# Redesigning a minibinder for a bacterial cytidylyltransferase

The target is 2-C-methyl-D-erythritol 4-phosphate cytidylyltransferase from Candidatus Saccharibacteria, a member of an enzyme family that helps make isoprenoid precursors. The binding site combines a helical surface with a neighbouring, mostly looped stretch rich in charged residues.

Target sequence: MTVTAILTAGGVGSRMQKDVPKQFITVNDIPIIIYTLQQFQKSEYVDKIVIACLKEWQPILRAYSKEFNISKLQTIVEGGETGIDSIHNAFNGLSDNIDNDIVIIHDGNRPLVDEQIIKNNVETVKKYNCATTTYIDVHDGVVRVDPNLNIQKSDLRREDIKSTQTPHGFNYKNLKEIFSKITDSSWYISLADAALNLGYDVKLVKGSELNFKITTPNDLTLFESIVNIRQGNV

Starting 81-residue minibinder: MRRLTLREFPAHLYEHLKRNFGNVSRFNLTIFVHGAEEADVRRKVEEAFDKYGVSRWYMAVVSAIEGGFIVHLMKRRKPLN

Predicted complex (target, then binder):
Amino acid sequence: MTVTAILTAGGVGSRMQKDVPKQFITVNDIPIIIYTLQQFQKSEYVDKIVIACLKEWQPILRAYSKEFNISKLQTIVEGGETGIDSIHNAFNGLSDNIDNDIVIIHDGNRPLVDEQIIKNNVETVKKYNCATTTYIDVHDGVVRVDPNLNIQKSDLRREDIKSTQTPHGFNYKNLKEIFSKITDSSWYISLADAALNLGYDVKLVKGSELNFKITTPNDLTLFESIVNIRQGNV
Amino acid sequence: MRRLTLREFPAHLYEHLKRNFGNVSRFNLTIFVHGAEEADVRRKVEEAFDKYGVSRWYMAVVSAIEGGFIVHLMKRRKPLN
Repeated sequence: MTVTAILTAGGVGSRMQKDVPKQFITVNDIPIIIYTLQQFQKSEYVDKIVIACLKEWQPILRAYSKEFNISKLQTIVEGGETGIDSIHNAFNGLSDNIDNDIVIIHDGNRPLVDEQIIKNNVETVKKYNCATTTYIDVHDGVVRVDPNLNIQKSDLRREDIKSTQTPHGFNYKNLKEIFSKITDSSWYISLADAALNLGYDVKLVKGSELNFKITTPNDLTLFESIVNIRQGNV
Repeated sequence: MRRLTLREFPAHLYEHLKRNFGNVSRFNLTIFVHGAEEADVRRKVEEAFDKYGVSRWYMAVVSAIEGGFIVHLMKRRKPLN
């Protein structure tokens, strides 16, 4: 039984020169994607890594992966039009798999995933032959809104809502079937959402507030602060 | 990301190396160079690295992109001998 992590580092629409993709912004001279790779490289629960990455940034990714001895990195593939398409491209790059192999999907811009989260996703897939999605609790009150930000009357309760993160876990057999059933990847929020809508069992795995997705300048500032505190650089 | 012509690139590269030589935590640079051939871009990087004698500790990655090249400067984890 083999566990493969599929990481995503950008997608389509990079044919024209733009800003540096978020996954390649550096903190202490290390790209964010490399911090993420290090978490999976050191994990006892992951055997192999495959990355879907913007073609133009693959040489930089290869250089850093070599310099940081990311020995579990097997393959880099081109990203697709959607996040799900990128994962599908990486999945098609897998070889010599058996039905009970496990695939763990993770956003390349969530560099503070930890071993317990990785472990619990792998073990939940193994125990229940199910898909997984990682979650955190919603702490603030919630409201339903329309497109104009008008608050709508609803029976929505905070305790009935979870915020999702990655990793998402799958056994290889089910993931292969799920991909064969997806007609248009744009119909789904995530691969876990597709699994649920296609009738597969999806179980929640507890995540962490620290496992946030770096998407804004404030997220980057927070990540940099955490890195510096952990390294004793404050 | 800074966008430079081949003509503008060497001066910017020299200034970066001059200011950050020996600075292990702030060396990285990413720039887009347009209006150039790959060989010319690589030659300008080599000339700058030779001038400042930094090749043992630092490297550059050049990658083709629409309209030009990404040039990324990075620190080596293990110096060359």

All structures and changes in binding described here come from computation, not experiment. Each variant is built on and compared with the baseline, the best design so far.

## 1. F27Q

Problem: What happens when F27Q puts a polar side chain in the binder's first strand?

Solution: Predicted affinity rises, and F27Q enters the baseline. Phe27 made a backbone hydrogen bond to target Asp29, whereas Gln27 rests against target Val20 and hydrogen-bonds to its backbone. The binder shifts: its Phe32 reaches target Lys18 and Asp19, and its Leu29 replaces Asn28 against target Asp29. Binder Asn28 also loses its hydrogen bond to target Tyr64. The gain may reflect this reseating more than any single bond.

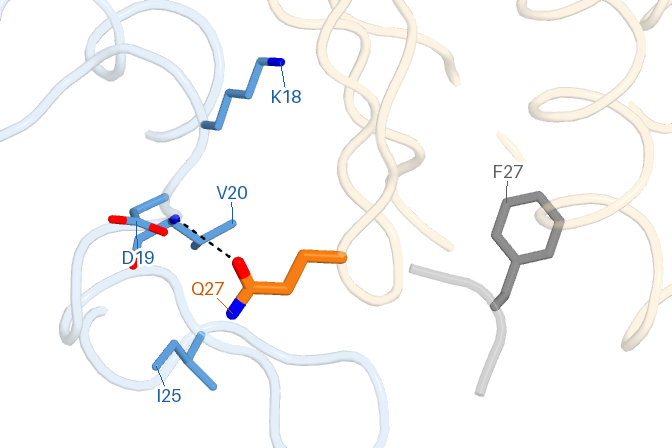
F27Q near target Lys18, Asp19, Val20 and Ile25, with the old binder laid onto the new pose, the old side chain gray, the new one orange and target residues blue. In every panel, a dashed line is a polar contact in that particular model; only those that persist from model to model count as bonds in the text.

## 2. V61A

Problem: How does the smaller side chain of V61A fare in the third strand?

Solution: The predicted loss is large. Binder Val61 lies against target Pro59 and Ile60, but alanine reaches only Ile60. Valine's branched shape probably covers this hydrophobic patch in a way a lone methyl group cannot.

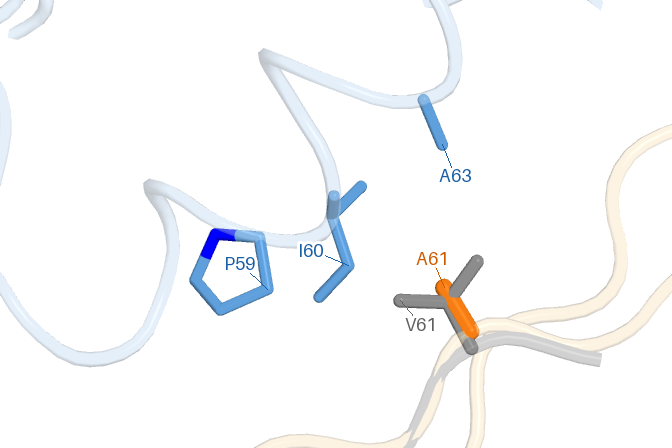
V61A beside target Pro59, Ile60 and Ala63.

## 3. Q27G, L29A, V61P, K78P

Problem: What follows from Q27G and V61P in the strands, with L29A and K78P in loops?

Solution: The variant is expected to be a much weaker binder. It has no reliably modelled position on the target, so new contacts cannot be read. Proline at binder position 61 is a plausible culprit, since it removes the valine and may distort the strand, but no mutation is isolated.

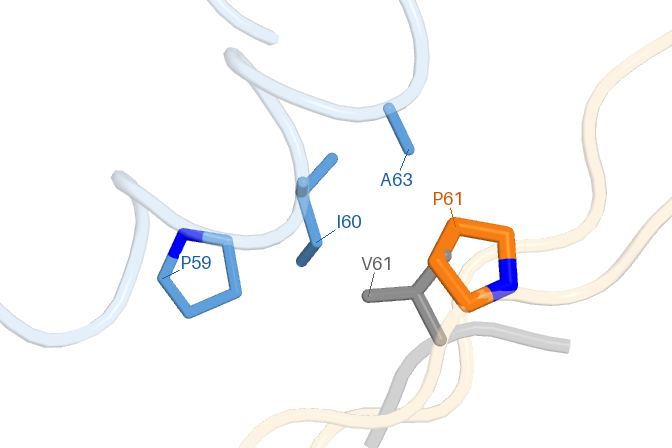
V61P with target Pro59, Ile60 and Ala63.

## 4. P10F, N23D, N28D, A64P

Problem: What comes of combining P10F in the first helix, N23D and N28D in loops, and A64P in the third strand?

Solution: This variant outperforms the baseline in silico, and all four mutations are carried forward. Binder Asp23 turns a hydrogen bond with target Lys18 into a salt bridge. Where Asn28 only grazed target Thr26, Asp28 hydrogen-bonds to both its side chain and backbone.

Binder Arg7 now hydrogen-bonds to target Thr26 and takes over from binder Lys75 in a salt bridge with target Asp29, which binder Leu6 also touches. Binder Phe10 and Pro64 make little or no contact. The polar network is a likely explanation, though credit belongs to the set.

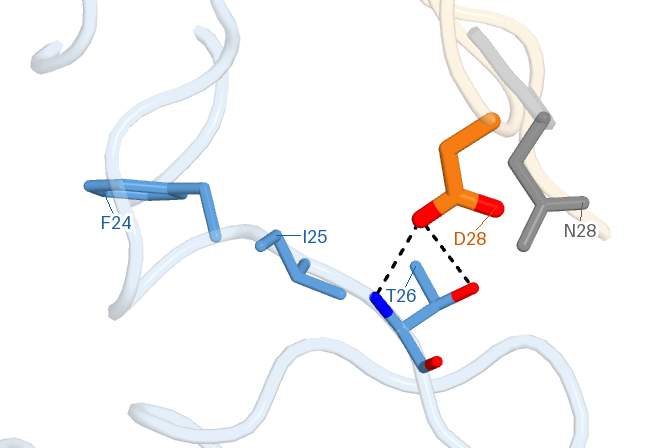
N28D near target Phe24, Ile25 and Thr26.

## 5. R7K, L29R, H34M, I65L

Problem: How does the binder respond to R7K, L29R, H34M and I65L together?

Solution: Predicted affinity holds about level, and the baseline stays. Binder Lys7 loses arginine's bonds to target Thr26 and Asp29, but binder Arg29 and Lys75 form salt bridges with that aspartate, perhaps compensating. In the binder's strands, Met34 gives up target Met16 and Leu65 gives up target Gln17.

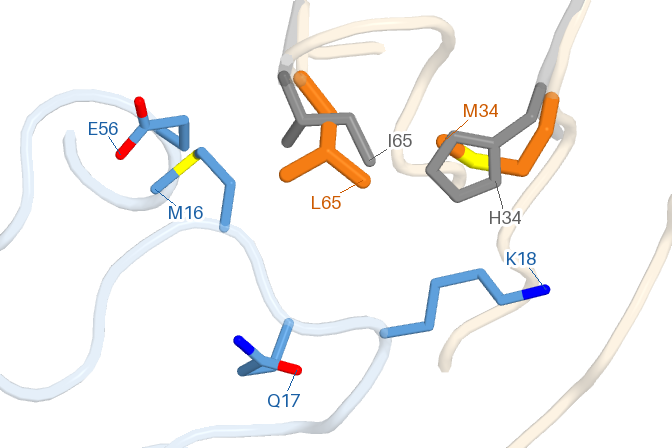
I65L and H34M with target Met16, Gln17, Lys18 and Glu56.

## 6. I65L

Problem: What does I65L, in the third strand, do alone?

Solution: There is no clear predicted change, so it is not kept. Leucine retains isoleucine's contact with target Glu56 but loses Gln17. Binder Phe32 picks up target Trp57, and binder Ile70 trades target Ile60 for Glu56. The sheet seems able to accommodate either isomer.

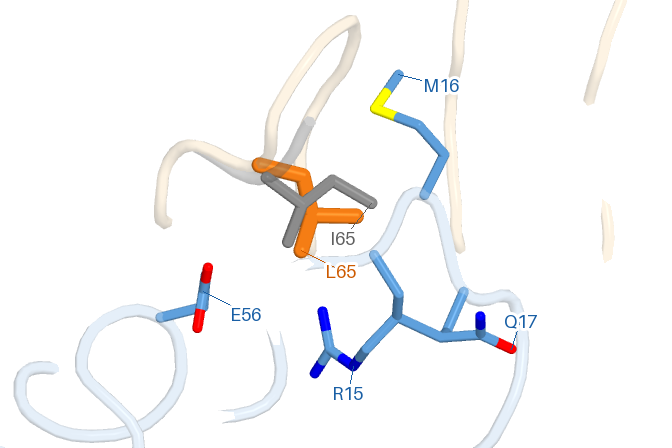
I65L near target Arg15, Met16, Gln17 and Glu56.

## 7. M74D, R76K, R77K, K78R

Problem: What is the effect of M74D in the fourth strand, plus R76K, R77K and K78R in the tail?

Solution: Predicted affinity falls sharply. Binder Met74 spanned target Ala63, Tyr64 and Glu67. Aspartate still touches and hydrogen-bonds to Tyr64, but brings a negative charge close to Glu67. Binder Lys77 also loses Arg77's backbone hydrogen bond to target Glu67 and its contact with Phe68, while the other tail residues drift clear. Repulsion and a loosened tail may both contribute.

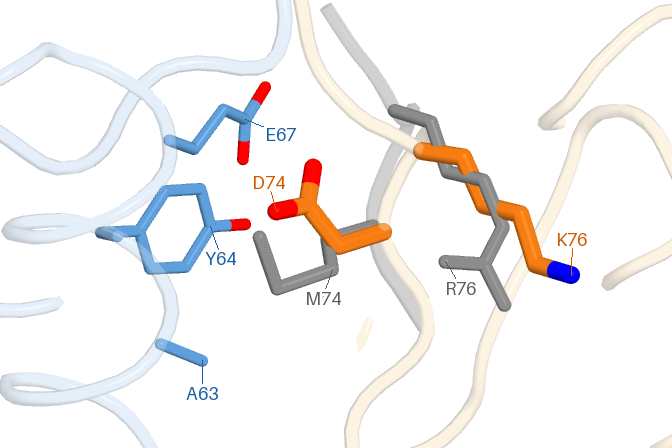
M74D and R76K with target Ala63, Tyr64 and Glu67.

## 8. D28L

Problem: What if D28L makes this loop position hydrophobic?

Solution: The variant underperforms by a wide margin in silico. Leucine cannot reproduce binder Asp28's hydrogen bonds to target Thr26 and leans on target Asp29 instead. The pose moves, detaching binder Arg7 from both residues and binder Leu6 from Asp29. This single mutation suggests that the aspartate anchors the surrounding network.

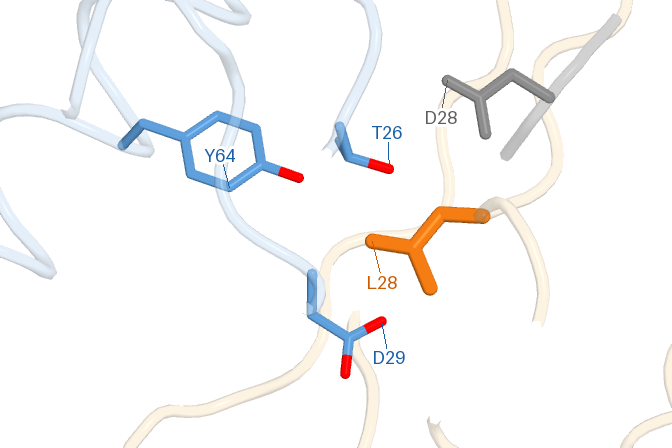
D28L near target Thr26, Asp29 and Tyr64, with the old binder laid onto the new pose.

## 9. S25E, D28E, L29D, H72F

Problem: How do the acidic mutations S25E, D28E and L29D fare alongside H72F in the fourth strand?

Solution: A large predicted loss results. Binder Glu28 keeps its charge but leaves target Thr26 for Ile25, suggesting that length matters. The binder's new Asp29 hydrogen-bonds to target Thr26, yet binder Arg7 and Asp23 lose their salt bridges. Binder Phe72 adds contact with target Trp57 but lacks histidine's hydrogen bond to Tyr64. These effects cannot be separated.

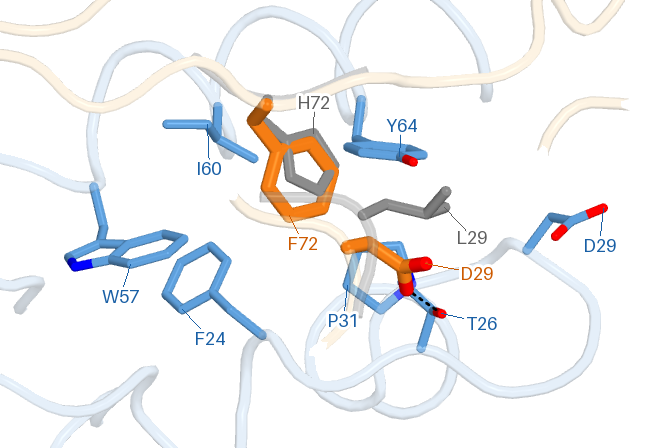
H72F and L29D with target residues including Thr26, Asp29, Trp57, Ile60 and Tyr64.

## 10. Y14F, T30S, E66K, R77Q

Problem: What do Y14F, T30S, E66K and R77Q do together?

Solution: The variant performs about equally in silico and is not adopted. Binder Ser30 only brushes target Val20 and Trp57, where threonine sat firmly, while binder Phe32 gains Trp57. Binder Gln77 preserves the contacts with target Glu67 and Phe68, so positive charge seems unnecessary there. Binder Phe14 and Lys66 make no lasting contact.

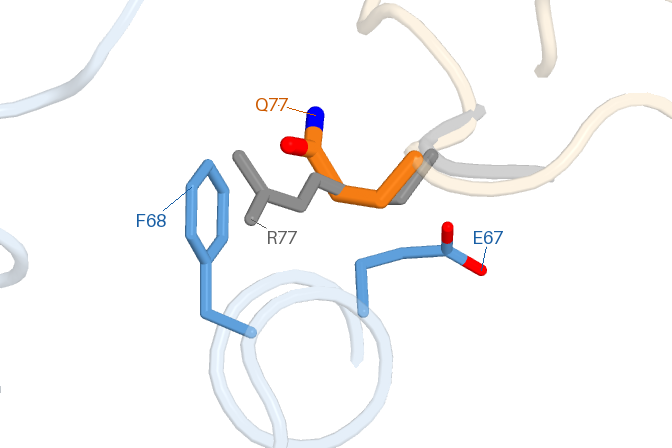
R77Q beside target Glu67 and Phe68.

## 11. M74V

Problem: What happens when M74V shortens this fourth-strand side chain?

Solution: Predicted affinity is essentially unchanged, and methionine stays. Valine keeps target Tyr64 but no longer reaches Ala63 or Glu67. Shortening alone is therefore unlikely to explain the loss in variant 7, which points toward the negative charge or the tail mutations.

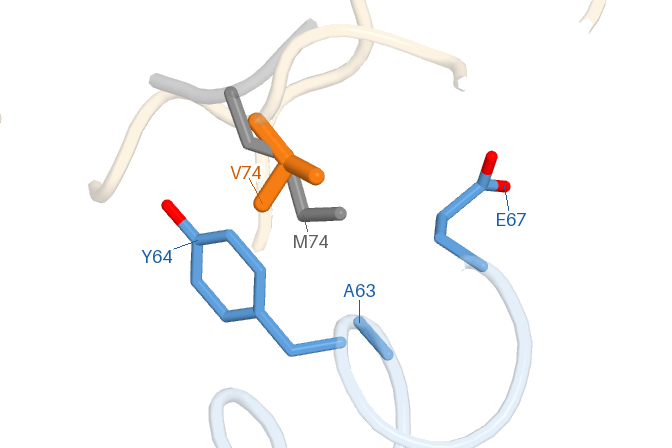
M74V beside target Ala63, Tyr64 and Glu67.

## 12. S63P

Problem: How does the third strand respond to S63P?

Solution: There is neither a clear predicted gain nor a loss, so serine remains. Binder Ser63 touched target Pro59 and hydrogen-bonded to the backbone of Glu56. Proline forfeits that bond but lies against both Pro59 and Ile60, perhaps an even trade.

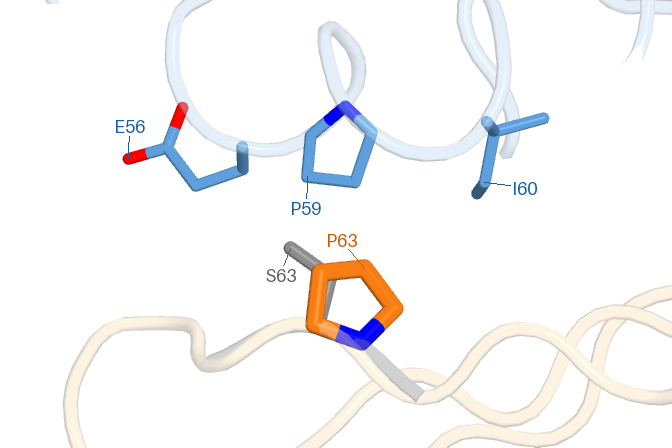
S63P near target Glu56, Pro59 and Ile60.

## 13. F32W, L73I, R77Y, K78Y

Problem: What results from the aromatic mutations F32W, R77Y and K78Y, together with L73I?

Solution: The variant is expected to bind about as well as the baseline, which stands. Binder Trp32 covers target Lys18, Asp19 and Val20 but misses Gln17. Binder Tyr77 keeps the backbone hydrogen bond to target Glu67 and contact with Phe68, while Tyr78 meets target Glu67 and hydrogen-bonds to Asn69. The added tail contacts bring no net benefit in this combination.

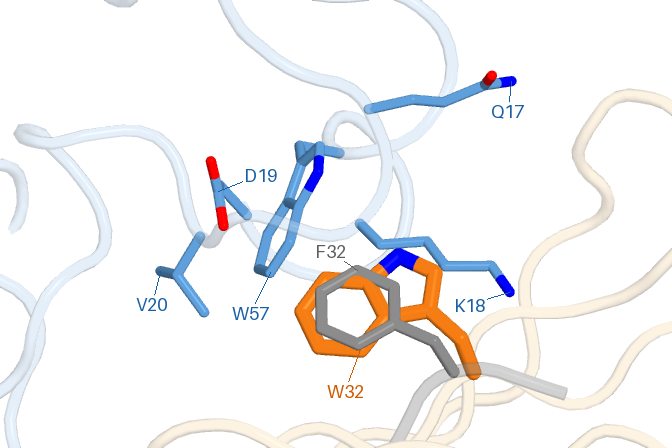
F32W with target Gln17, Lys18, Asp19, Val20 and Trp57.

## 14. D28S, F32R, V61Y, E66W

Problem: Where do D28S and E66W in loops, with F32R and V61Y in strands, take the design?

Solution: Predicted affinity falls steeply. Binder Ser28 still bonds to target Thr26's backbone, but not its side chain. Binder Arg32 bonds to the backbone of target Gln17 while abandoning Asp19 and Val20, and binder Tyr61 leaves target Pro59 and Ile60 for Ala63. Binder Trp66 touches target Met16, but binder Asp23 loses its salt bridge. Disturbing positions 28 and 61, each sensitive alone, may explain much of the loss.

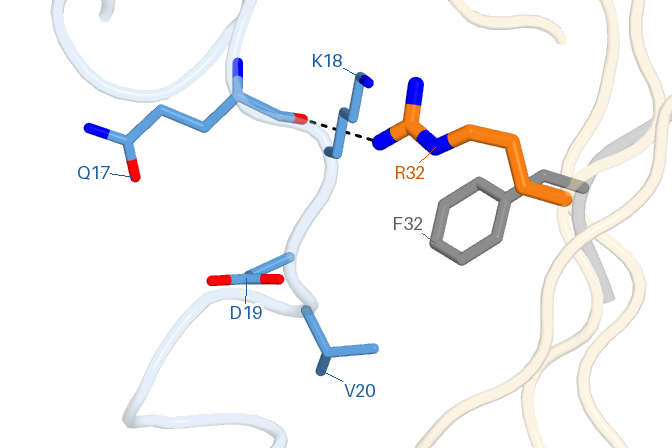
F32R near target Gln17, Lys18, Asp19 and Val20.

## 15. D23E, Q27A, E66K, R77Q

Problem: How does the set D23E, Q27A, E66K and R77Q compare?

Solution: It roughly ties in silico and is not retained. Binder Glu23 maintains the salt bridge to target Lys18, and binder Gln77 again holds target Glu67 and Phe68. Binder Ala27 loses glutamine's hydrogen bond and scarcely reaches target Val20, suggesting that this bond is dispensable here.

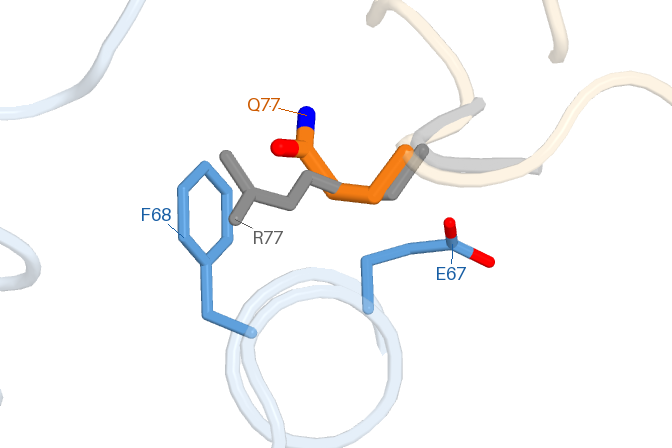
R77Q with target Glu67 and Phe68.

## 16. D23Q, S63N, E66D, L73V

Problem: What changes with D23Q, S63N, E66D and L73V?

Solution: Predicted affinity hardly moves, leaving the baseline in place. Binder Asn63 reproduces serine's contacts with target Glu56 and Pro59, and binder positions 66 and 73 remain peripheral. Binder Gln23 loses the salt bridge to target Lys18, so that pairing also appears optional.

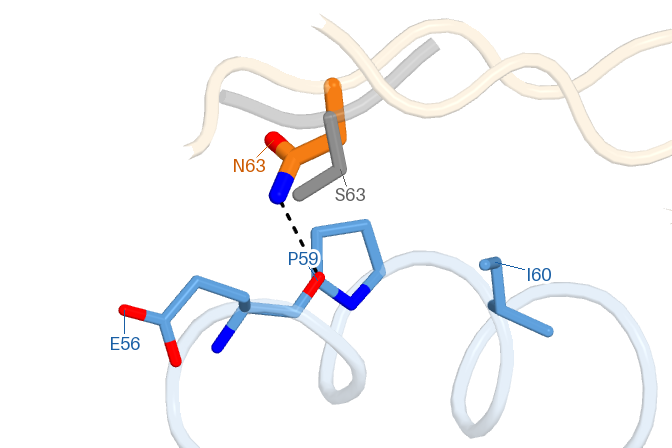
S63N near target Glu56, Pro59 and Ile60.

## 17. Q27G, L29K, F32W, L73A

Problem: What is the outcome of combining Q27G, L29K, F32W and L73A?

Solution: The variant is expected to be a comparable binder and is not kept. Binder Gly27 largely releases target Val20, while Trp32 still covers it. Binder Arg7 lets go of target Thr26 and Asp29, but binder Lys29 supplies the equivalent hydrogen bond and salt bridge. Q27G alone therefore seems an unlikely cause of the loss in variant 3.

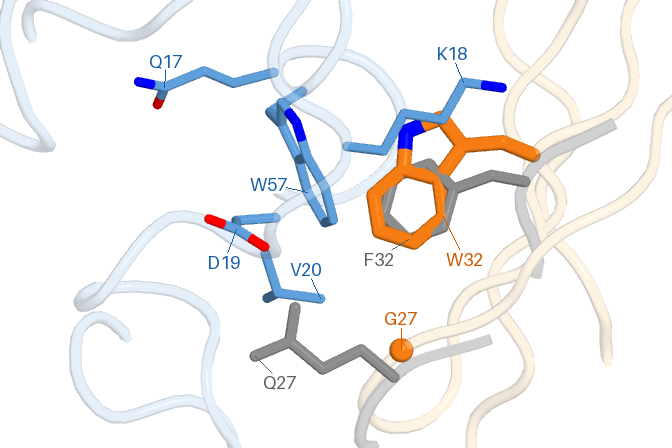
F32W and Q27G with target Gln17, Lys18, Asp19, Val20 and Trp57.

## What this target wants

The best design is variant 4, carrying P10F, N23D, F27Q, N28D and A64P. It has a confidently modelled interface and a large predicted gain over the start.

Final sequence: MRRLTLREFFAHLYEHLKRNFGDVSRQDLTIFVHGAEEADVRRKVEEAFDKYGVSRWYMAVVSPIEGGFIVHLMKRRKPLN

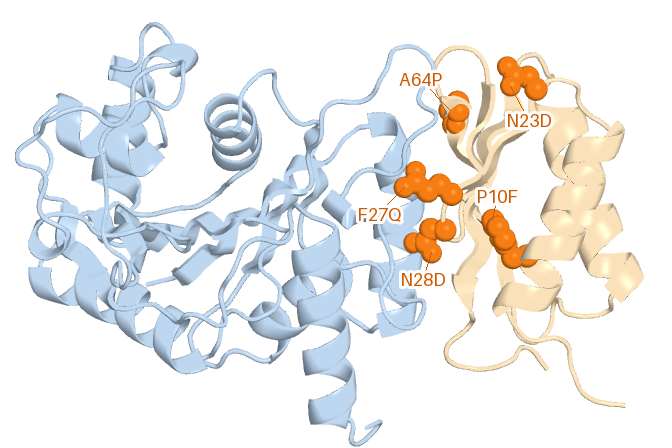
The final complex, with the target pale blue, the binder pale orange and side chains that differ from the start as orange spheres.

The predictions most clearly favor binder Asp28 hydrogen-bonding to target Thr26, and binder Val61 covering target Pro59 and Ile60. Every variant replacing either valine or aspartate shows a large predicted loss, although only D28L and V61A isolate the effect.

Around these anchors, they favor a positive side chain near target Asp29, from binder position 7 or 29, and an aromatic at binder position 32 against target Lys18 to Val20. Glutamine is preferred to phenylalanine at binder position 27, though smaller residues are tolerated in combination. Target Tyr64 is well served by binder His72 and a hydrophobic residue at 74. At binder position 77, arginine, glutamine and tyrosine all preserve contact with target Glu67 and Phe68.

Binder positions 23, 63, 65, 66 and 73 appear more forgiving. The predictions argue against shrinking or enlarging Val61, removing Asp28's hydrogen bonds and, more tentatively, placing an acid beside target Glu67.